# Reading a nanobody interface on a Helicobacter plasmid stabilization protein

A glutamate projects from a helix of the target, a Helicobacter plasmid stabilization protein, and meets a proline, an arginine and aspartates from a nanobody. Every structure and outcome here is computed, not measured.

Target: MVVCYSSEFIEQLANIVSFIAQDNQTRADEFSSTLKQKIETIAQMPYRFRQNPILQDKNIRDLIYKGYVVVFAISQDTITILGIFKHNIWKPESLDNKT

Starting nanobody: EVQLVESGGGLVQPGGSLTLSCAASGSISSFPGMAWYRQAPGKKRELVAGINLFGEAYYMDSVKGRFTISRDNAKNSVYLQMNSLRAEDTAVYYCAASEDDPRRPGSYITYWGQGTLVTVSS

In silico complex, binder last:
């Protein structure tokens, strides 16, 4: 199985790396290199990752890393990395008024 | 702001080799792509080779198999290894930083280097 990176993912990742680099260039470089290593492990067991809850397709899976969601598609011979997005857990503030 | 400085250009005979280097004054890890362009006299500047953030490369058809783009993150540098040079490779070669993955047509260039001249002559 081969991992392919979409141009959308590359450009989205560059924006995230730029944001991190404003604070710390070393952390930005570590984020990028560690993420690449984790993505390269997808091909070993691609279906062990959770199904993307938005797209309703068993072949669209998520890799979660440091609050980001990497969305990928599984085909017969290829893992296609579709994009990377900030994962925000919605919290209904109207139910808990302690902050 | 990033400054790009090319080196390694020169005069070479057909069939020879050159390595072009591009040193960046700042981090290149935040650009989706780095690329080499060239411009021969009287011709439009054209994309020769590009490399994205994860090291995937693009080449124009006429240089495939002869040219290799690479990057060294530790040195903030990009290289173009040019082998089997031909007279038609004679041009000023420019390093470029792109807001687009070089695999996309029509990449937008944020920064240009000043260029280095490559002359292939018998």

Numbering runs sequentially along each chain and follows no antibody scheme. The glutamate is target E11. The binder's CDR3 lies beside it, CDR2 covers a largely hydrophobic patch around target I10 and L13, and CDR1 reaches target Q25 and D29. Each round edits the incumbent, the best design so far, and is judged against it.

## Round 1: L53F

L53F: a far worse binder, by prediction. In CDR2, L53 rests against target L13 and A14, whereas the phenylalanine variant cannot be placed reliably. A rigid ring is probably too bulky for this spot on the helix.

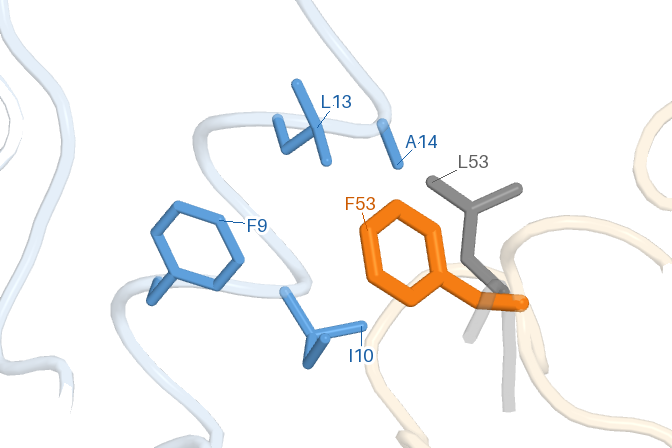
L53F, with the old side chain gray, the new one orange, and target F9, I10, L13 and A14 blue. Each close-up shows one of several predicted models, with close polar atoms joined by dashes; the discussion ignores those that don't recur across predictions.

## Round 2: E56D

With E56D, the modelled association with the target seems to improve, and the edit is carried forward. This CDR2 glutamate lies against target Y5, which aspartate only grazes. Lighter contact does not itself explain the gain, though a shorter side chain may hold the same charge more comfortably.

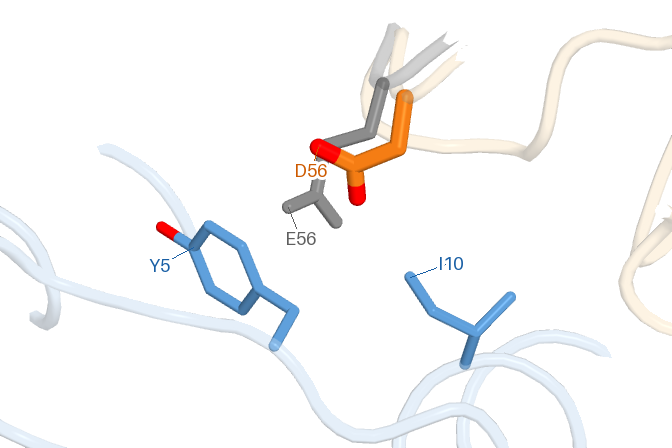
E56D beside target Y5 and I10.

## Round 3: Y108T

If you make Y108T, predicted binding goes up, so the incumbent now carries E56D+Y108T. Neither residue at this CDR3 position keeps a lasting contact with the target. The contacts offer no explanation, although an effect on loop shape is possible.

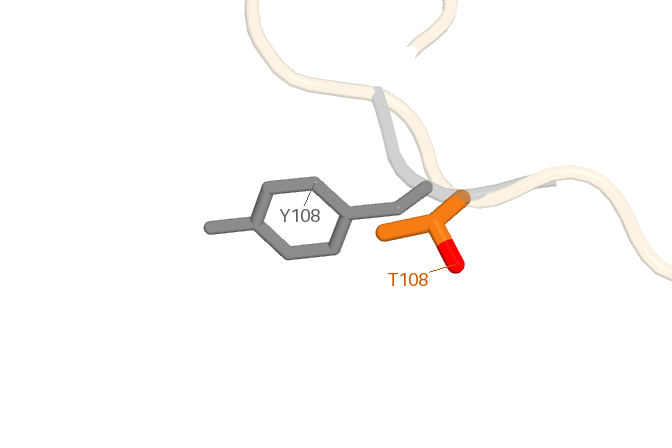
Y108T, with no target residue near enough to draw.

## Round 4: R104F

The R104F variant is predicted to bind far worse. In CDR3, R104 lies along target S7 and E11 and forms salt bridges with E8 and E11. Phenylalanine cannot pair with those acids, which may be why no dependable binding arrangement emerges.

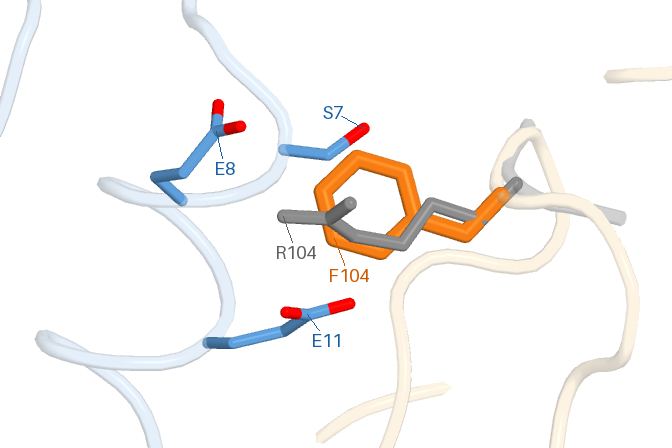
R104F overlaid on the incumbent's pose, near target S7, E8 and E11.

## Round 5: F54Y

The F54Y substitution sharply reduces predicted affinity. F54 of CDR2 nestles among target Y5, F9, I10, L13 and K36, with a backbone hydrogen bond to K36. Tyrosine leaves the binder's placement uncertain, suggesting that its hydroxyl finds neither room nor a partner in this greasy patch.

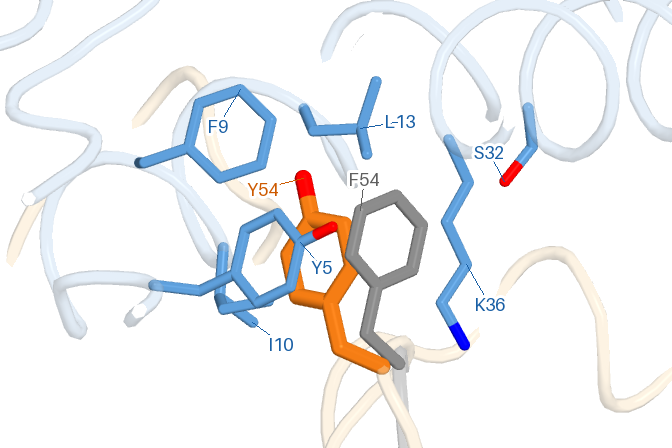
F54Y overlaid on the incumbent's pose, among target Y5, F9, I10, L13 and K36.

## Round 6: R104N

If R104N were made, binding would be expected to suffer badly. Asparagine hydrogen-bonds to target S7, but the salt bridges to E8 and E11 disappear. Polarity alone apparently cannot replace arginine's reach and charge.

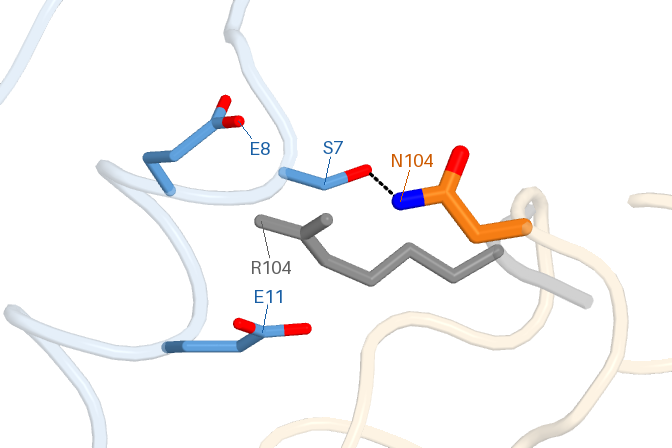
R104N beside target S7, E8 and E11.

## Round 7: P32N

P32N: a much weaker predicted binder. P32 in CDR1 sits against target E11 and A14. The variant adopts a different pose, with asparagine touching target S7 and hydrogen-bonding to the backbone of Y5. Proline's compact, rigid ring may help keep the loop aligned with the helix.

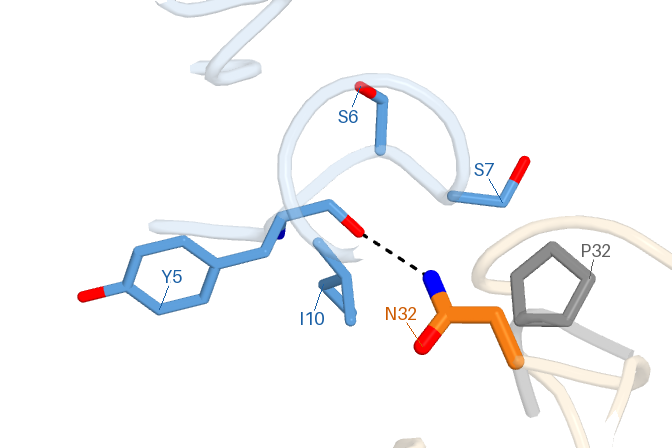
P32N near target Y5, S6, S7 and I10, with the old binder overlaid on the new pose.

## Round 8: E99T

With E99T, the computed association seems to hold, and the incumbent stays. Both side chains at this CDR3 position merely brush target E11. Removing an acid near another acid can help, but this one is probably too peripheral to matter.

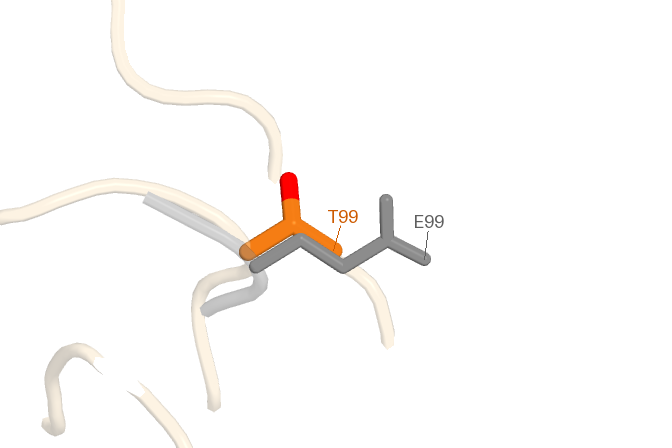
E99T, with no target residue in drawing range.

## Round 9: F54E

If you make F54E, predicted binding goes down steeply. The ring that fits against target F9, I10 and L13 is gone, and no convincing complex forms. Burying a carboxylate there would likely mean shedding water with little in return.

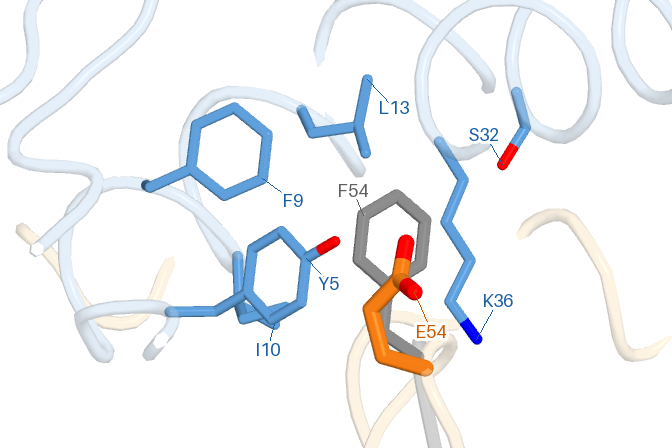
F54E overlaid on the incumbent's pose, among target Y5, F9, I10, L13 and K36.

## Round 10: D101G

The D101G variant binds far worse in the prediction. D101 of CDR3 touches target S7, I10 and E11, hydrogen-bonds to S7 and makes a backbone hydrogen bond to E11. The glycine variant has no clear docking position, plausibly because it both loses the side chain and loosens the loop.

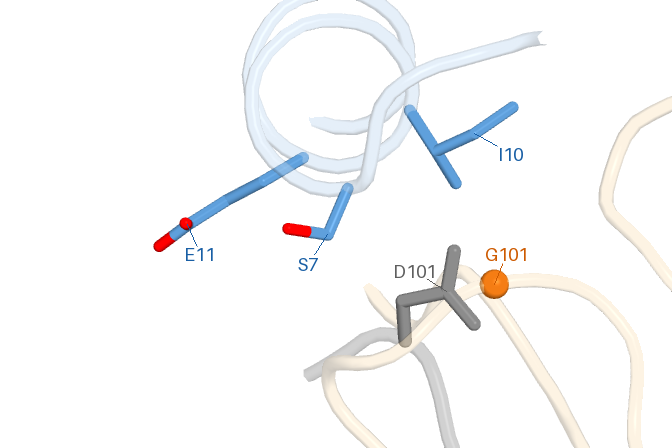
D101G beside target S7, I10 and E11.

## Round 11: S98E

The S98E substitution greatly reduces computed affinity. S98 in CDR3 has no persistent target contact, yet glutamate leaves the pose in doubt. Lost contacts cannot explain this; a larger, charged residue might disturb an already acidic stretch of the loop.

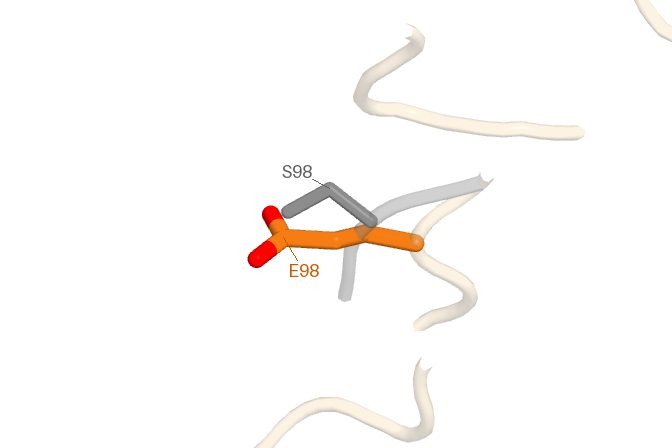
S98E overlaid on the incumbent's pose, with no target residue near enough to draw.

## Round 12: F54H

If F54H were made, predicted binding would be severely compromised. Histidine keeps a ring where F54 meets target F9 and L13, but gives no trustworthy pose. Like tyrosine and glutamate, it adds polarity where the target seems to prefer plain hydrocarbon.

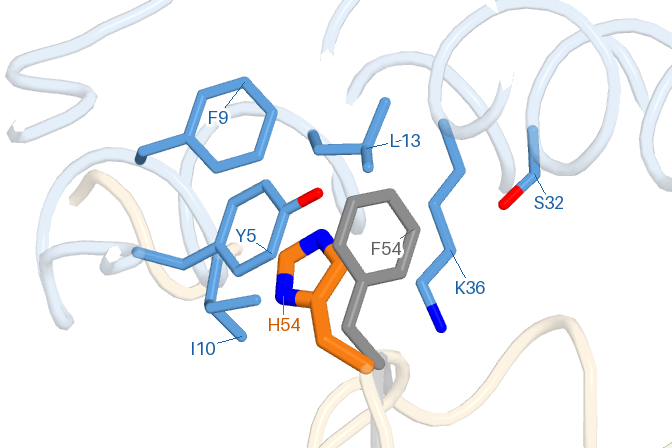
F54H overlaid on the incumbent's pose, among target Y5, F9, I10, L13 and K36.

## Round 13: L53Q

L53Q: a far poorer binder, as modelled. A polar amide replaces the leucine tip that meets target L13 and A14, and the binder's position becomes uncertain. Together with L53F, this suggests that both shape and hydrophobicity matter here.

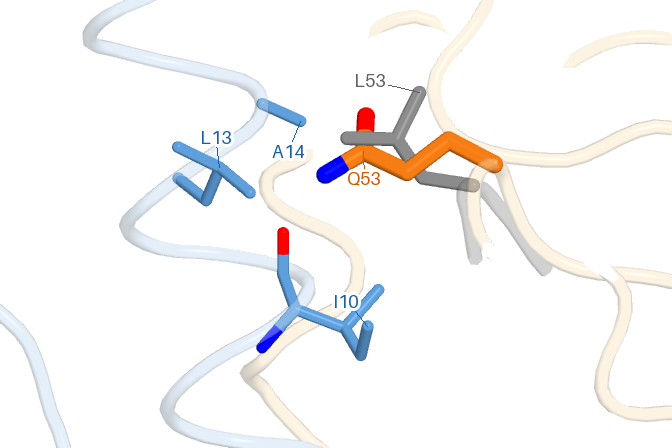
L53Q overlaid on the incumbent's pose, near target I10, L13 and A14.

## Round 14: F31M

With F31M, the predicted association seems to deteriorate. F31 in CDR1 just skims target A14, while methionine keeps no regular contact. Binder S30 gains a contact with target V17, but that does not compensate. The ring may help support the loop.

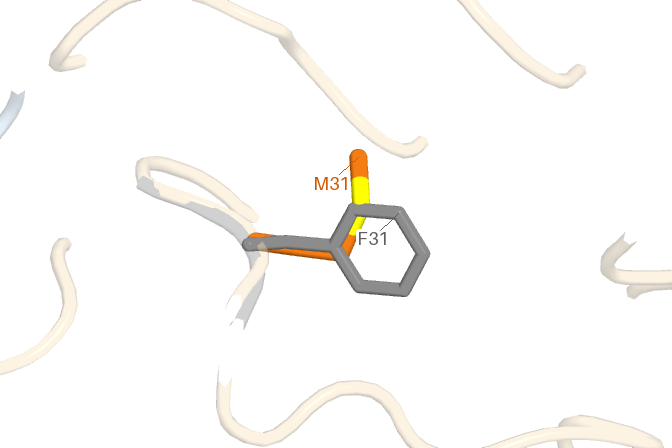
F31M, with no target residue in drawing range.

## Round 15: R104H

If you make R104H, computed binding drops a long way. Arginine's salt bridges to target E8 and E11 give way to an ill-defined complex. Histidine is shorter and mostly neutral, so, like phenylalanine and asparagine, it probably cannot satisfy these acids.

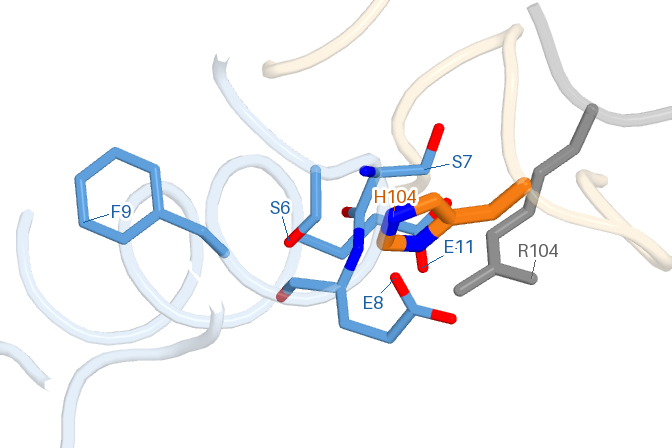
R104H overlaid on the incumbent's pose, near target S7, E8 and E11.

## Round 16: D56V

The D56V variant is expected to bind much worse. D56 has only glancing contact with target Y5, too little to explain why valine yields no settled pose. Since glutamate and aspartate both support docking, CDR2 may need an acidic, or at least polar, residue here.

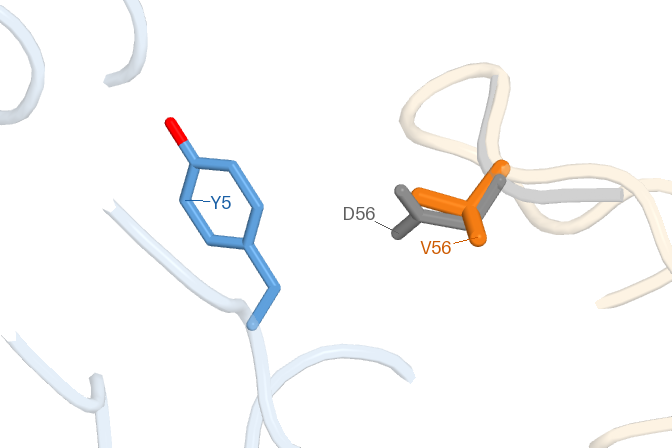
D56V overlaid on the incumbent's pose, beside target Y5.

## Round 17: S30L

The S30L substitution strongly reduces modelled affinity. In CDR1, S30 lies against target S18, and with leucine the binder cannot be positioned with any certainty. The loop may pass too close to the helix to accommodate a bulky side chain.

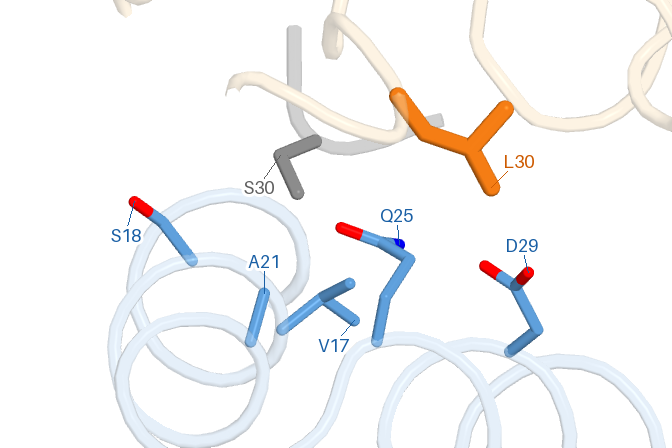
S30L overlaid on the incumbent's pose, near target V17, S18, A21, Q25 and D29.

## Round 18: N52G

If N52G were made, binding would be expected to weaken greatly. N52 of CDR2 leans on target I10, and the glycine variant finds no reliable fit. Lost packing may combine with extra flexibility just ahead of binder L53 and F54.

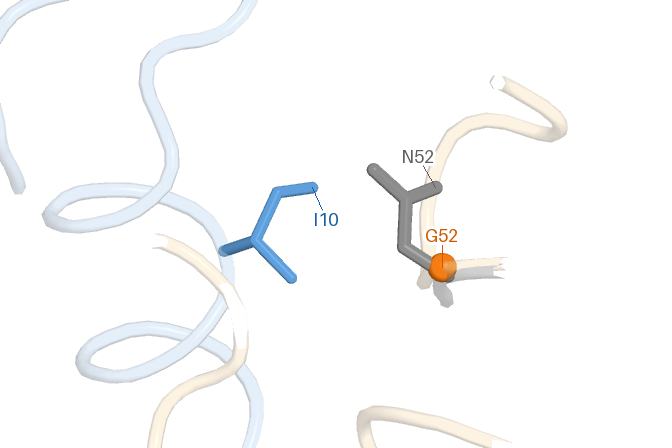
N52G overlaid on the incumbent's pose, beside target I10.

## The resulting design

The best design is E56D+Y108T, predicted to bind far better than the start, with a confidently modelled interface. Both edits lie outside the main contacts, which remain largely unchanged.

Final nanobody: EVQLVESGGGLVQPGGSLTLSCAASGSISSFPGMAWYRQAPGKKRELVAGINLFGDAYYMDSVKGRFTISRDNAKNSVYLQMNSLRAEDTAVYYCAASEDDPRRPGSTITYWGQGTLVTVSS

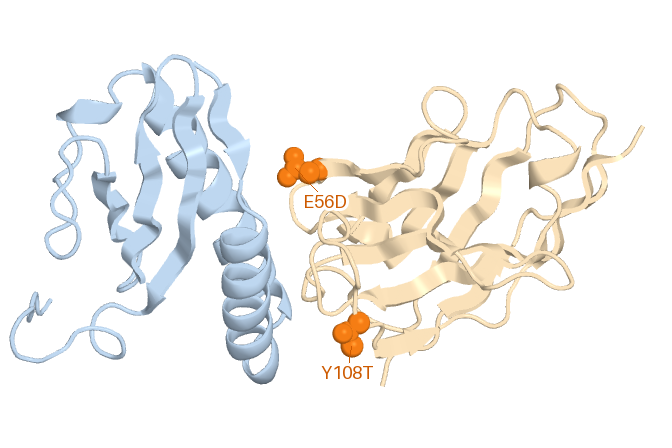
The final complex, with the target pale blue, the binder pale orange, and the E56D and Y108T side chains as orange spheres.

## What this target wants

The predictions favor a closely fitted hydrophobic pair in CDR2: leucine at binder position 53 against target L13 and A14, and phenylalanine at 54 among target Y5, F9, I10, L13 and K36. Larger or more polar replacements fare badly at both. In CDR3, they favor arginine at 104 to pair with target E8 and E11, and aspartate at 101 to hydrogen-bond with target S7.

Around this core, they favor a small residue at binder position 30, phenylalanine at 31, proline at 32 and asparagine at 52. Binder S27 and S29 hydrogen-bond to target Q25, and S29 also to D29, but neither is tested. Nor is binder D100, which remains near the like charge of target E11.

At the margins, the predictions prefer aspartate at 56 and threonine at 108, and tolerate threonine at 99. They argue against glycine at 52 or 101, valine at 56, glutamate at 98, and giving up the long, positive side chain at 104.